Researcher: The target is a phage tail assembly protein, or possibly one domain of it: MTERTTETEITFMHPFHLKSLSEPLEAGTYRLVVDEELIEGLSFTAYRRVATHLELPAISVAMTRRQFLQVSSAEIDEALVRDAANMDAGAQ

The starting nanobody is: EVQLVESGGGLVQPGRSLTLSCAASGFIDSINVMGWYRQAPGKQRELVAAILSGAANYADSVKGRFTISRDNAKNSIYLQMNSLRPEDTALYYCAALDKSTRGQYWGQGTQVTVSS

The two are predicted to dock like this:
Amino acid sequence: MTERTTETEITFMHPFHLKSLSEPLEAGTYRLVVDEELIEGLSFTAYRRVATHLELPAISVAMTRRQFLQVSSAEIDEALVRDAANMDAGAQ
Amino acid sequence: EVQLVESGGGLVQPGRSLTLSCAASGFIDSINVMGWYRQAPGKQRELVAAILSGAANYADSVKGRFTISRDNAKNSIYLQMNSLRPEDTALYYCAALDKSTRGQYWGQGTQVTVSS
Repeated sequence: MTERTTETEITFMHPFHLKSLSEPLEAGTYRLVVDEELIEGLSFTAYRRVATHLELPAISVAMTRRQFLQVSSAEIDEALVRDAANMDAGAQ
Repeated sequence: EVQLVESGGGLVQPGRSLTLSCAASGFIDSINVMGWYRQAPGKQRELVAAILSGAANYADSVKGRFTISRDNAKNSIYLQMNSLRPEDTALYYCAALDKSTRGQYWGQGTQVTVSS
């Protein structure tokens, strides 16, 4: 198998921003779609990431048309750590 | 369930350094962000630093002085606190966020006191 696509879920507790969008995205659980390619010539099986997309809107939002926004893992990680700054306010 | 255990707190003089540690155990595959929060007497709990992979976010008051790091092999995060000030005095909590349930896991806290 030379290619694979994996889907994972990520949750934002608060509205968040991505550089490619002018408006914030709502809090919720989103599907993250990662495309990978087999790395050939190794003594073991390994894959490299080729593309990552965030499926919009959040999974719980019913829509007839969905968008797939290309993102980097760094951008998503940065958004998640910013989201953490807002979560403790709700706990207290 | 995820359990978090902090260590490394204590009494230190202004200008000195201290390193906090937090070890995670349990269903750790379910968490993504880990971080340090602090609460001074009479104040609300606030973020100090959060980390996921190579991304980190710091409170403005600690930028340039504190560094968060993560050791995935030990399921642990660390907070290197340099140039400590009296206003850094607080109970420091380790926290982790469940990526799928929005659940927050908190340690019991470790006290840091910066005083002459």

Modeller: Every structure and binding change discussed here is a computational prediction, not an experimental observation.

Researcher: With each chain numbered sequentially, the first trial is Q104R in the binder's CDR3. What happens?

Modeller: Predicted binding is greatly reduced, so the starting design remains the incumbent. Q104 rests against M87 in a target loop, whereas the arginine variant has no reliable bound structure. A longer, charged side chain may be hard to accommodate in this design.

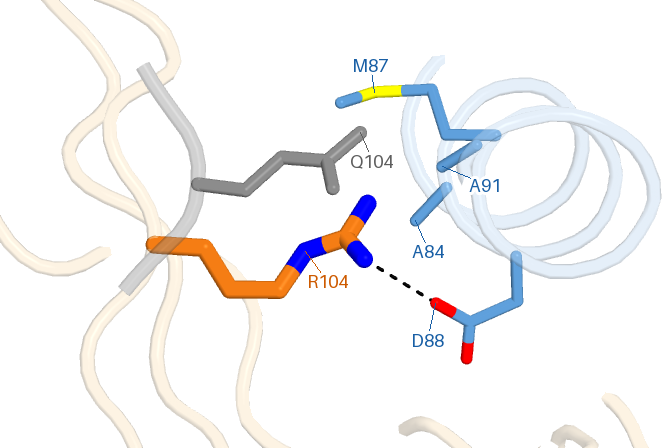
Q104R is shown with the old side chain in gray, the new one in orange, and target A84, M87, D88 and A91 in blue. Throughout, dashed lines are the polar contacts of just the one model drawn; the discussion ignores those that don't recur across predictions.

Researcher: What about I51H in CDR2?

Modeller: Predicted affinity falls sharply. I51 only grazes V81 on the target's helix, yet the histidine variant cannot be placed with confidence. So slight a contact does not explain the loss; perhaps isoleucine supports the binder's own fold beneath CDR2.

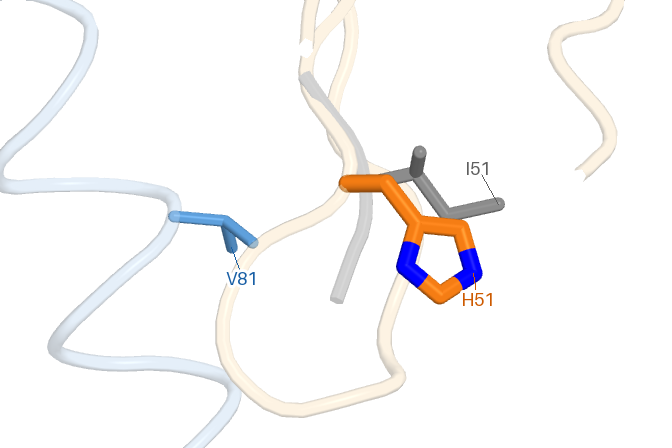
I51H is overlaid on the earlier design's pose, beside target V81.

Researcher: How does its neighbour, L52N, fare?

Modeller: It is predicted to be very harmful. L52 lies against target D77 and L80 on the helix, and no convincing complex emerges with asparagine. A polar amide is probably a poor substitute for leucine against the hydrophobic L80.

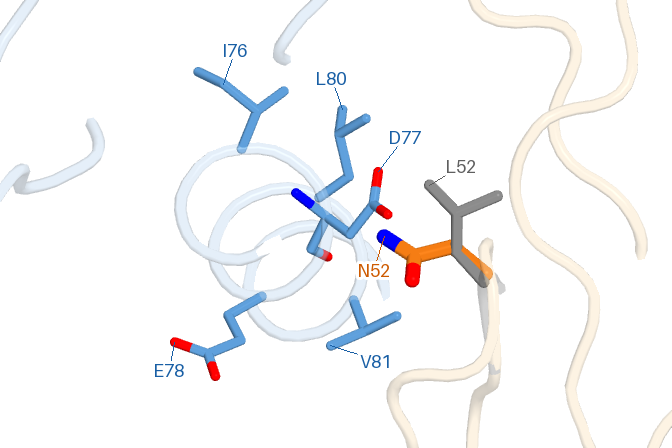
L52N is laid onto the earlier design's pose, near target D77, L80 and V81.

Researcher: And A56T, also in CDR2?

Modeller: Predicted binding is improved, and this variant becomes the incumbent. Alanine and threonine both just brush target V81, so the contacts offer no explanation. The branched threonine might favor a useful local backbone shape.

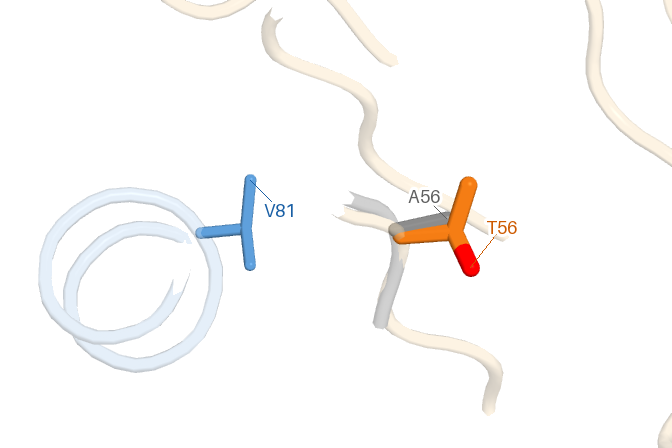
A56T appears beside target V81.

Researcher: What does V33W do in CDR1?

Modeller: It is far inferior by the score and is dropped. V33 sits against target L80, while tryptophan leaves the binding arrangement uncertain. The large indole ring likely needs more room than the helix allows, even though it is hydrophobic too.

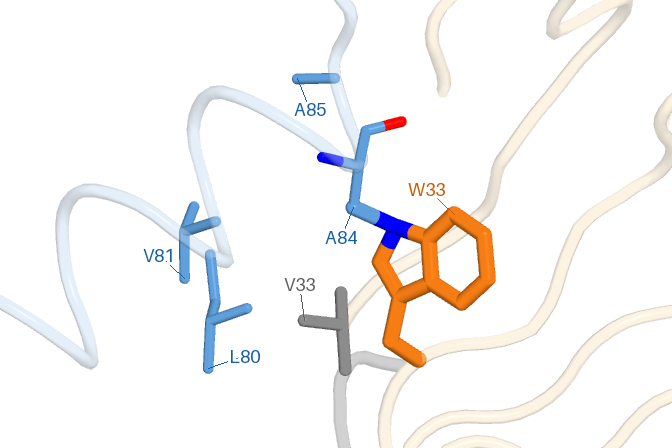
V33W is shown with target L80, V81, A84 and A85.

Researcher: Back in CDR2, what comes of A55N?

Modeller: A large fall in predicted affinity. A55 nestles against target D77, E78 and V81, and the asparagine variant has no dependable placement. A spot that suits a methyl group may be too tight for an amide.

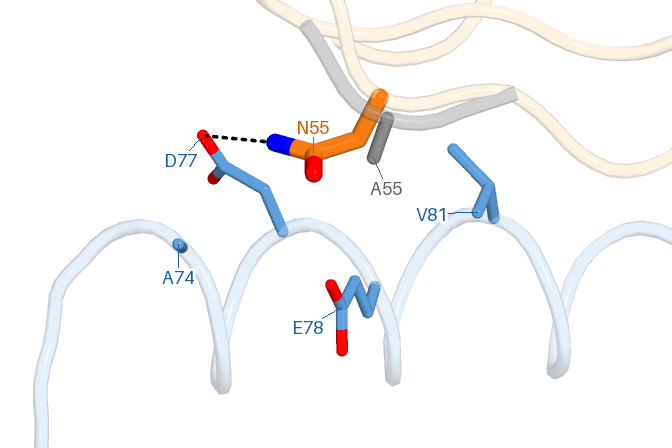
A55N is shown near target D77, E78 and V81.

Researcher: How does Q104R do now that the binder carries T56?

Modeller: Predicted binding is essentially unchanged, so the incumbent keeps glutamine. Arginine preserves the packing against target M87 and adds a hydrogen bond to the backbone of target A84, but binder K99 loses its main-chain pairing with target T11. These changes may offset each other. The contacts do not reveal why arginine is tolerated once T56 is present.

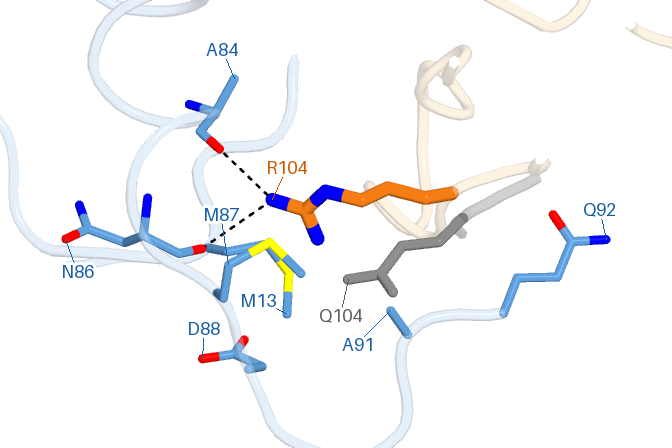
Q104R is shown among target residues including M13, A84, N86 and M87.

Researcher: What about A55P?

Modeller: Predicted binding is much reduced. Alanine's fit against the target helix gives way to an uncertain complex. Proline restricts the backbone and removes its amide hydrogen, but it may also share asparagine's problem of extra bulk.

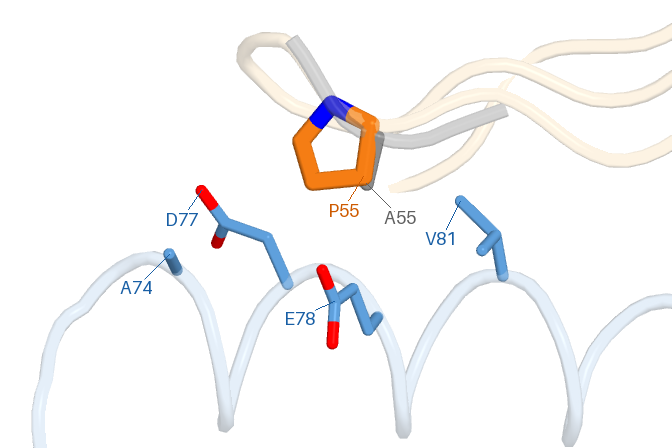
A55P is overlaid on the earlier design's pose, near target D77, E78 and V81.

Researcher: And A55Q?

Modeller: This too is predicted to be very harmful, and A55 stays. Despite glutamine's flexibility, no credible arrangement replaces alanine's contacts with target D77, E78 and V81. Asparagine, proline and glutamine are all larger than alanine, so limited space is the simplest common inference.

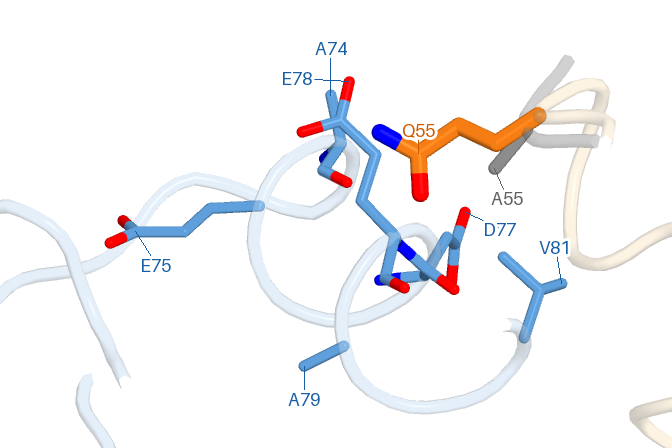
A55Q is laid onto the earlier design's pose, with target residues including D77, E78 and V81.

Researcher: In CDR3, what is the effect of R102P?

Modeller: Predicted affinity rises, and P102 joins T56 in the incumbent. Arginine lies against target T11 and M13, while proline keeps only T11, on a strand. Nearby, binder K99 gains packing against target L80 and a salt bridge with D83. Binder S100 trades a hydrogen bond from its backbone to target T11 for one to the backbone of target E9. Proline may stiffen CDR3 in a shape that suits this surface.

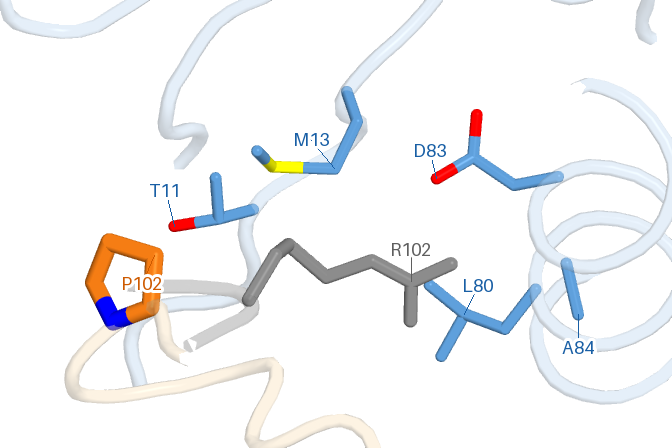
R102P is shown with target T11, M13, L80, D83 and A84.

Researcher: How does L97F, in the same loop, compare?

Modeller: It is inferior by the score, so leucine stays. L97 contacts target A84 and M87, and phenylalanine keeps both while also reaching M13. However, binder Y37 loses its packing against M87, and binder K99 loses both L80 and the salt bridge to D83. The ring seems to win its extra contact by displacing other parts of the interface.

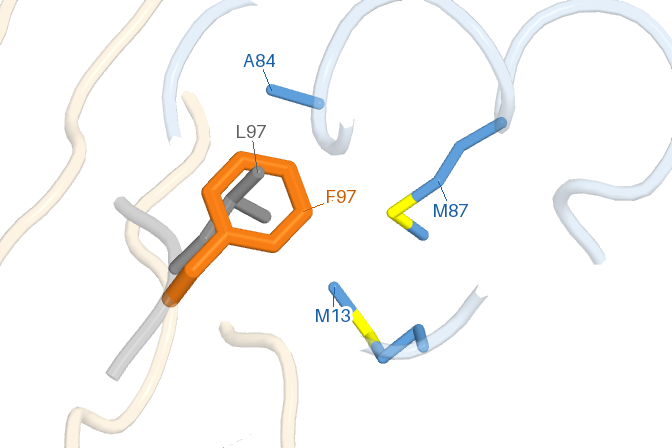
L97F appears with target M13, A84 and M87.

Researcher: What happens with N57Y in CDR2?

Modeller: Predicted affinity falls steeply. In the incumbent, N57 leans on target V81 and hydrogen bonds to its backbone. The tyrosine variant yields no trustworthy complex, possibly because a rigid aromatic ring cannot fit so close to the helix.

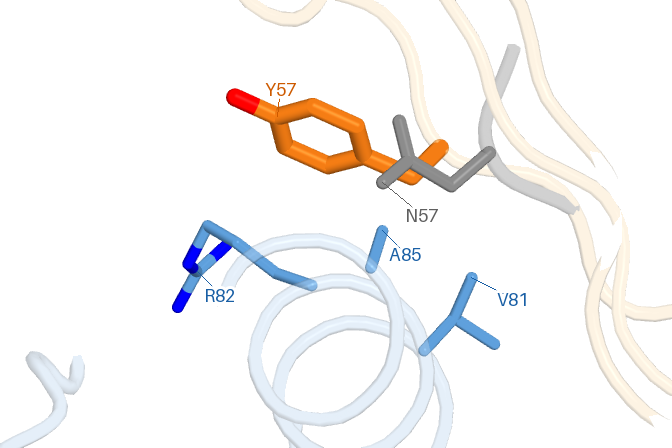
N57Y is shown beside target V81, R82 and A85.

Researcher: And D98L in CDR3?

Modeller: It is predicted to be helpful and is carried forward. D98 has no consistent contact with the target, and leucine only skims T11, so the benefit is probably indirect. Binder S100 now packs against target E9 and hydrogen bonds to it, in place of its bond to the E9 backbone, and the backbone of binder T101 bonds to target T11. Binder K99 gives up target L80 and D83, so that salt bridge appears dispensable. Replacing the charged aspartate may let the loop settle along the target strand.

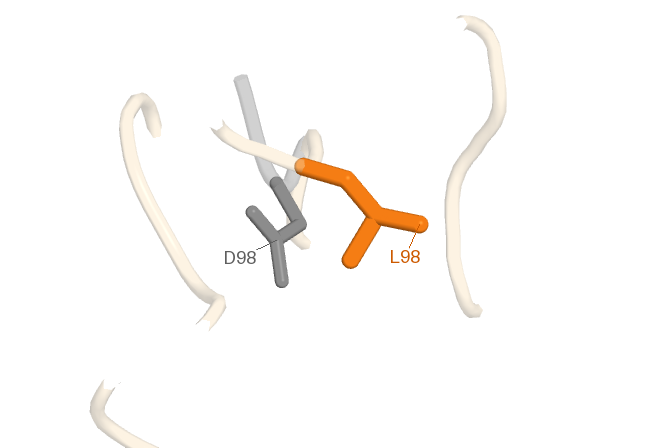
D98L is shown with no target residue close enough to be drawn.

Researcher: With T56, L98 and P102 in place, what does Q104R do?

Modeller: Here predicted binding is improved, and R104 enters the incumbent. In this background Q104 makes only glancing contact with target M13. Arginine packs against M13 and hydrogen bonds to the backbones of target A84 and N86, a role suited to its long chain and donor-rich tip. Binder L97 also gains contact with M13, and binder K99 pairs its backbone with that of target I10. The same replacement has thus been very harmful, harmless and helpful in the predictions, which suggests that its value depends on how the surrounding loops sit.

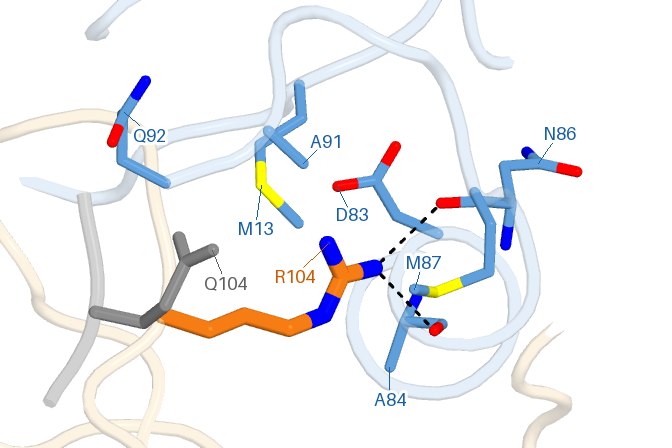
Q104R is shown with target residues including M13, D83, A84, N86 and M87.

Researcher: What does N57I do in CDR2?

Modeller: Predicted affinity stays about level, and the incumbent keeps N57. Isoleucine cannot make asparagine's hydrogen bond to the backbone of target V81, but it spreads its packing across V81, R82 and A85. Elsewhere, binder A50 loses contact with V81, and binder W106 with target M87. The gains and losses plausibly cancel.

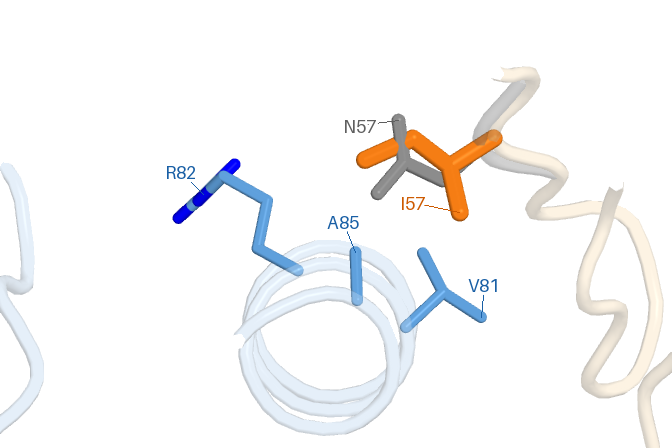
N57I appears beside target V81, R82 and A85.

Researcher: And N57R?

Modeller: It is predicted to be harmless but no real gain, so it is not kept. Arginine also forgoes the backbone hydrogen bond, lying against target V81 and R82. Since both isoleucine and the long, flexible arginine are tolerated, tyrosine's difficulty is more likely its rigid bulk than the loss of that bond.

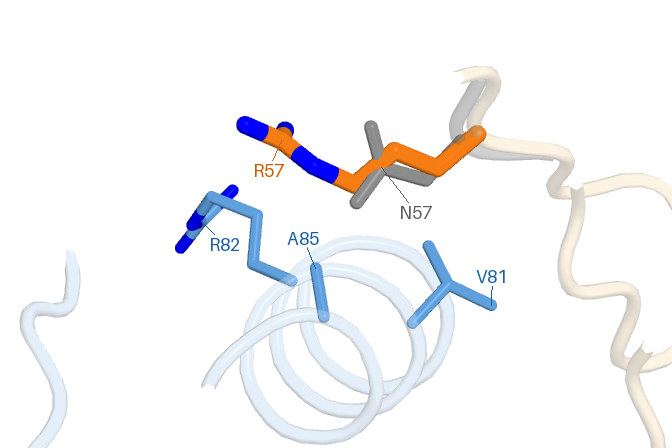
N57R is shown with target V81, R82 and A85.

Researcher: How about S100K in CDR3?

Modeller: Predicted binding is about unchanged, and serine stays. Lysine keeps the packing against target E9 but loses serine's hydrogen bond to it, and no salt bridge appears despite the opposite charges. Its backbone bonds to target T29, while binder K99 loses its pairing with target I10. This looks like an even exchange.

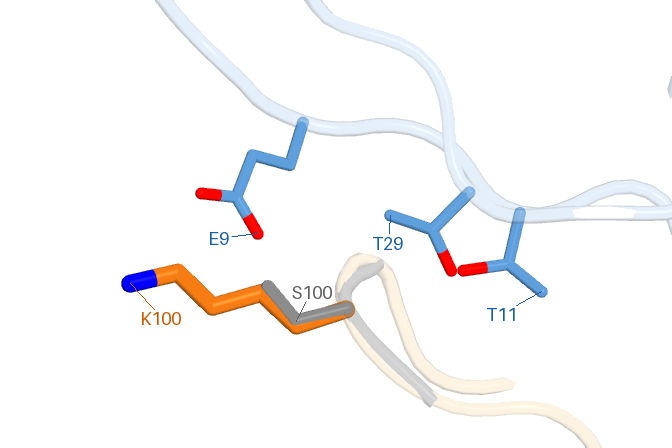
S100K is shown near target E9, T11 and T29.

Researcher: Which design ranks highest overall?

Modeller: The A56T/D98L/R102P/Q104R variant, which has a confidently modelled interface and is far superior to the start in predicted binding. Its sequence is: EVQLVESGGGLVQPGRSLTLSCAASGFIDSINVMGWYRQAPGKQRELVAAILSGATNYADSVKGRFTISRDNAKNSIYLQMNSLRPEDTALYYCAALLKSTPGRYWGQGTQVTVSS

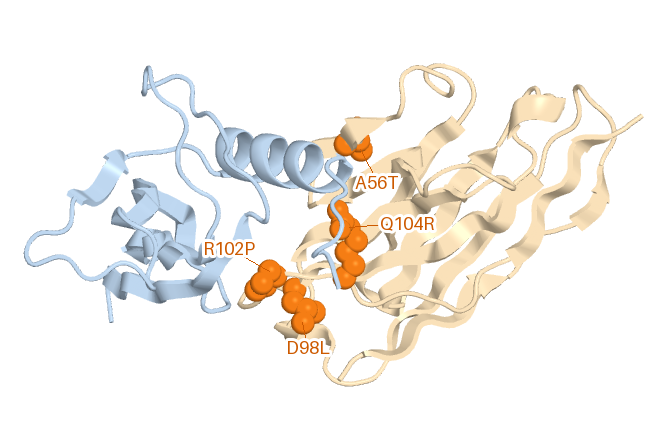
The whole complex is shown with the target in pale blue, the binder in pale orange and the A56T/D98L/R102P/Q104R side chains as orange spheres.

Researcher: What does this target want from a binder?

Modeller: The predictions favor compact, mostly nonpolar side chains against the target helix from D77 to A85. Binder V33 and L52 cover L80, binder A50 and A55 meet V81, and binder L47 and L97 meet A85 and A84 respectively. Binder N57 bonds to the helix backbone, though isoleucine or arginine does about as well there. Threonine is preferred to alanine at binder position 56, for reasons the contacts leave open.

Along the target strand from E9 to T11, they favor a CDR3 that offers hydrogen bonds through the backbones of K99 and T101 and through S100, probably helped into shape by L98 and P102. With that loop in place, arginine at binder position 104 can reach target M13 and the backbones of A84 and N86. The framework contributes too: Y37, R45 and W106 surround target M87, and Y37 also bonds to the A84 backbone.

The predictions argue against large aromatic rings at binder positions 33, 57 and 97, histidine at 51, a polar amide at 52, and side chains bulkier than alanine at 55. They also favor judging each new contact by what it displaces elsewhere, and each replacement in the design that carries it.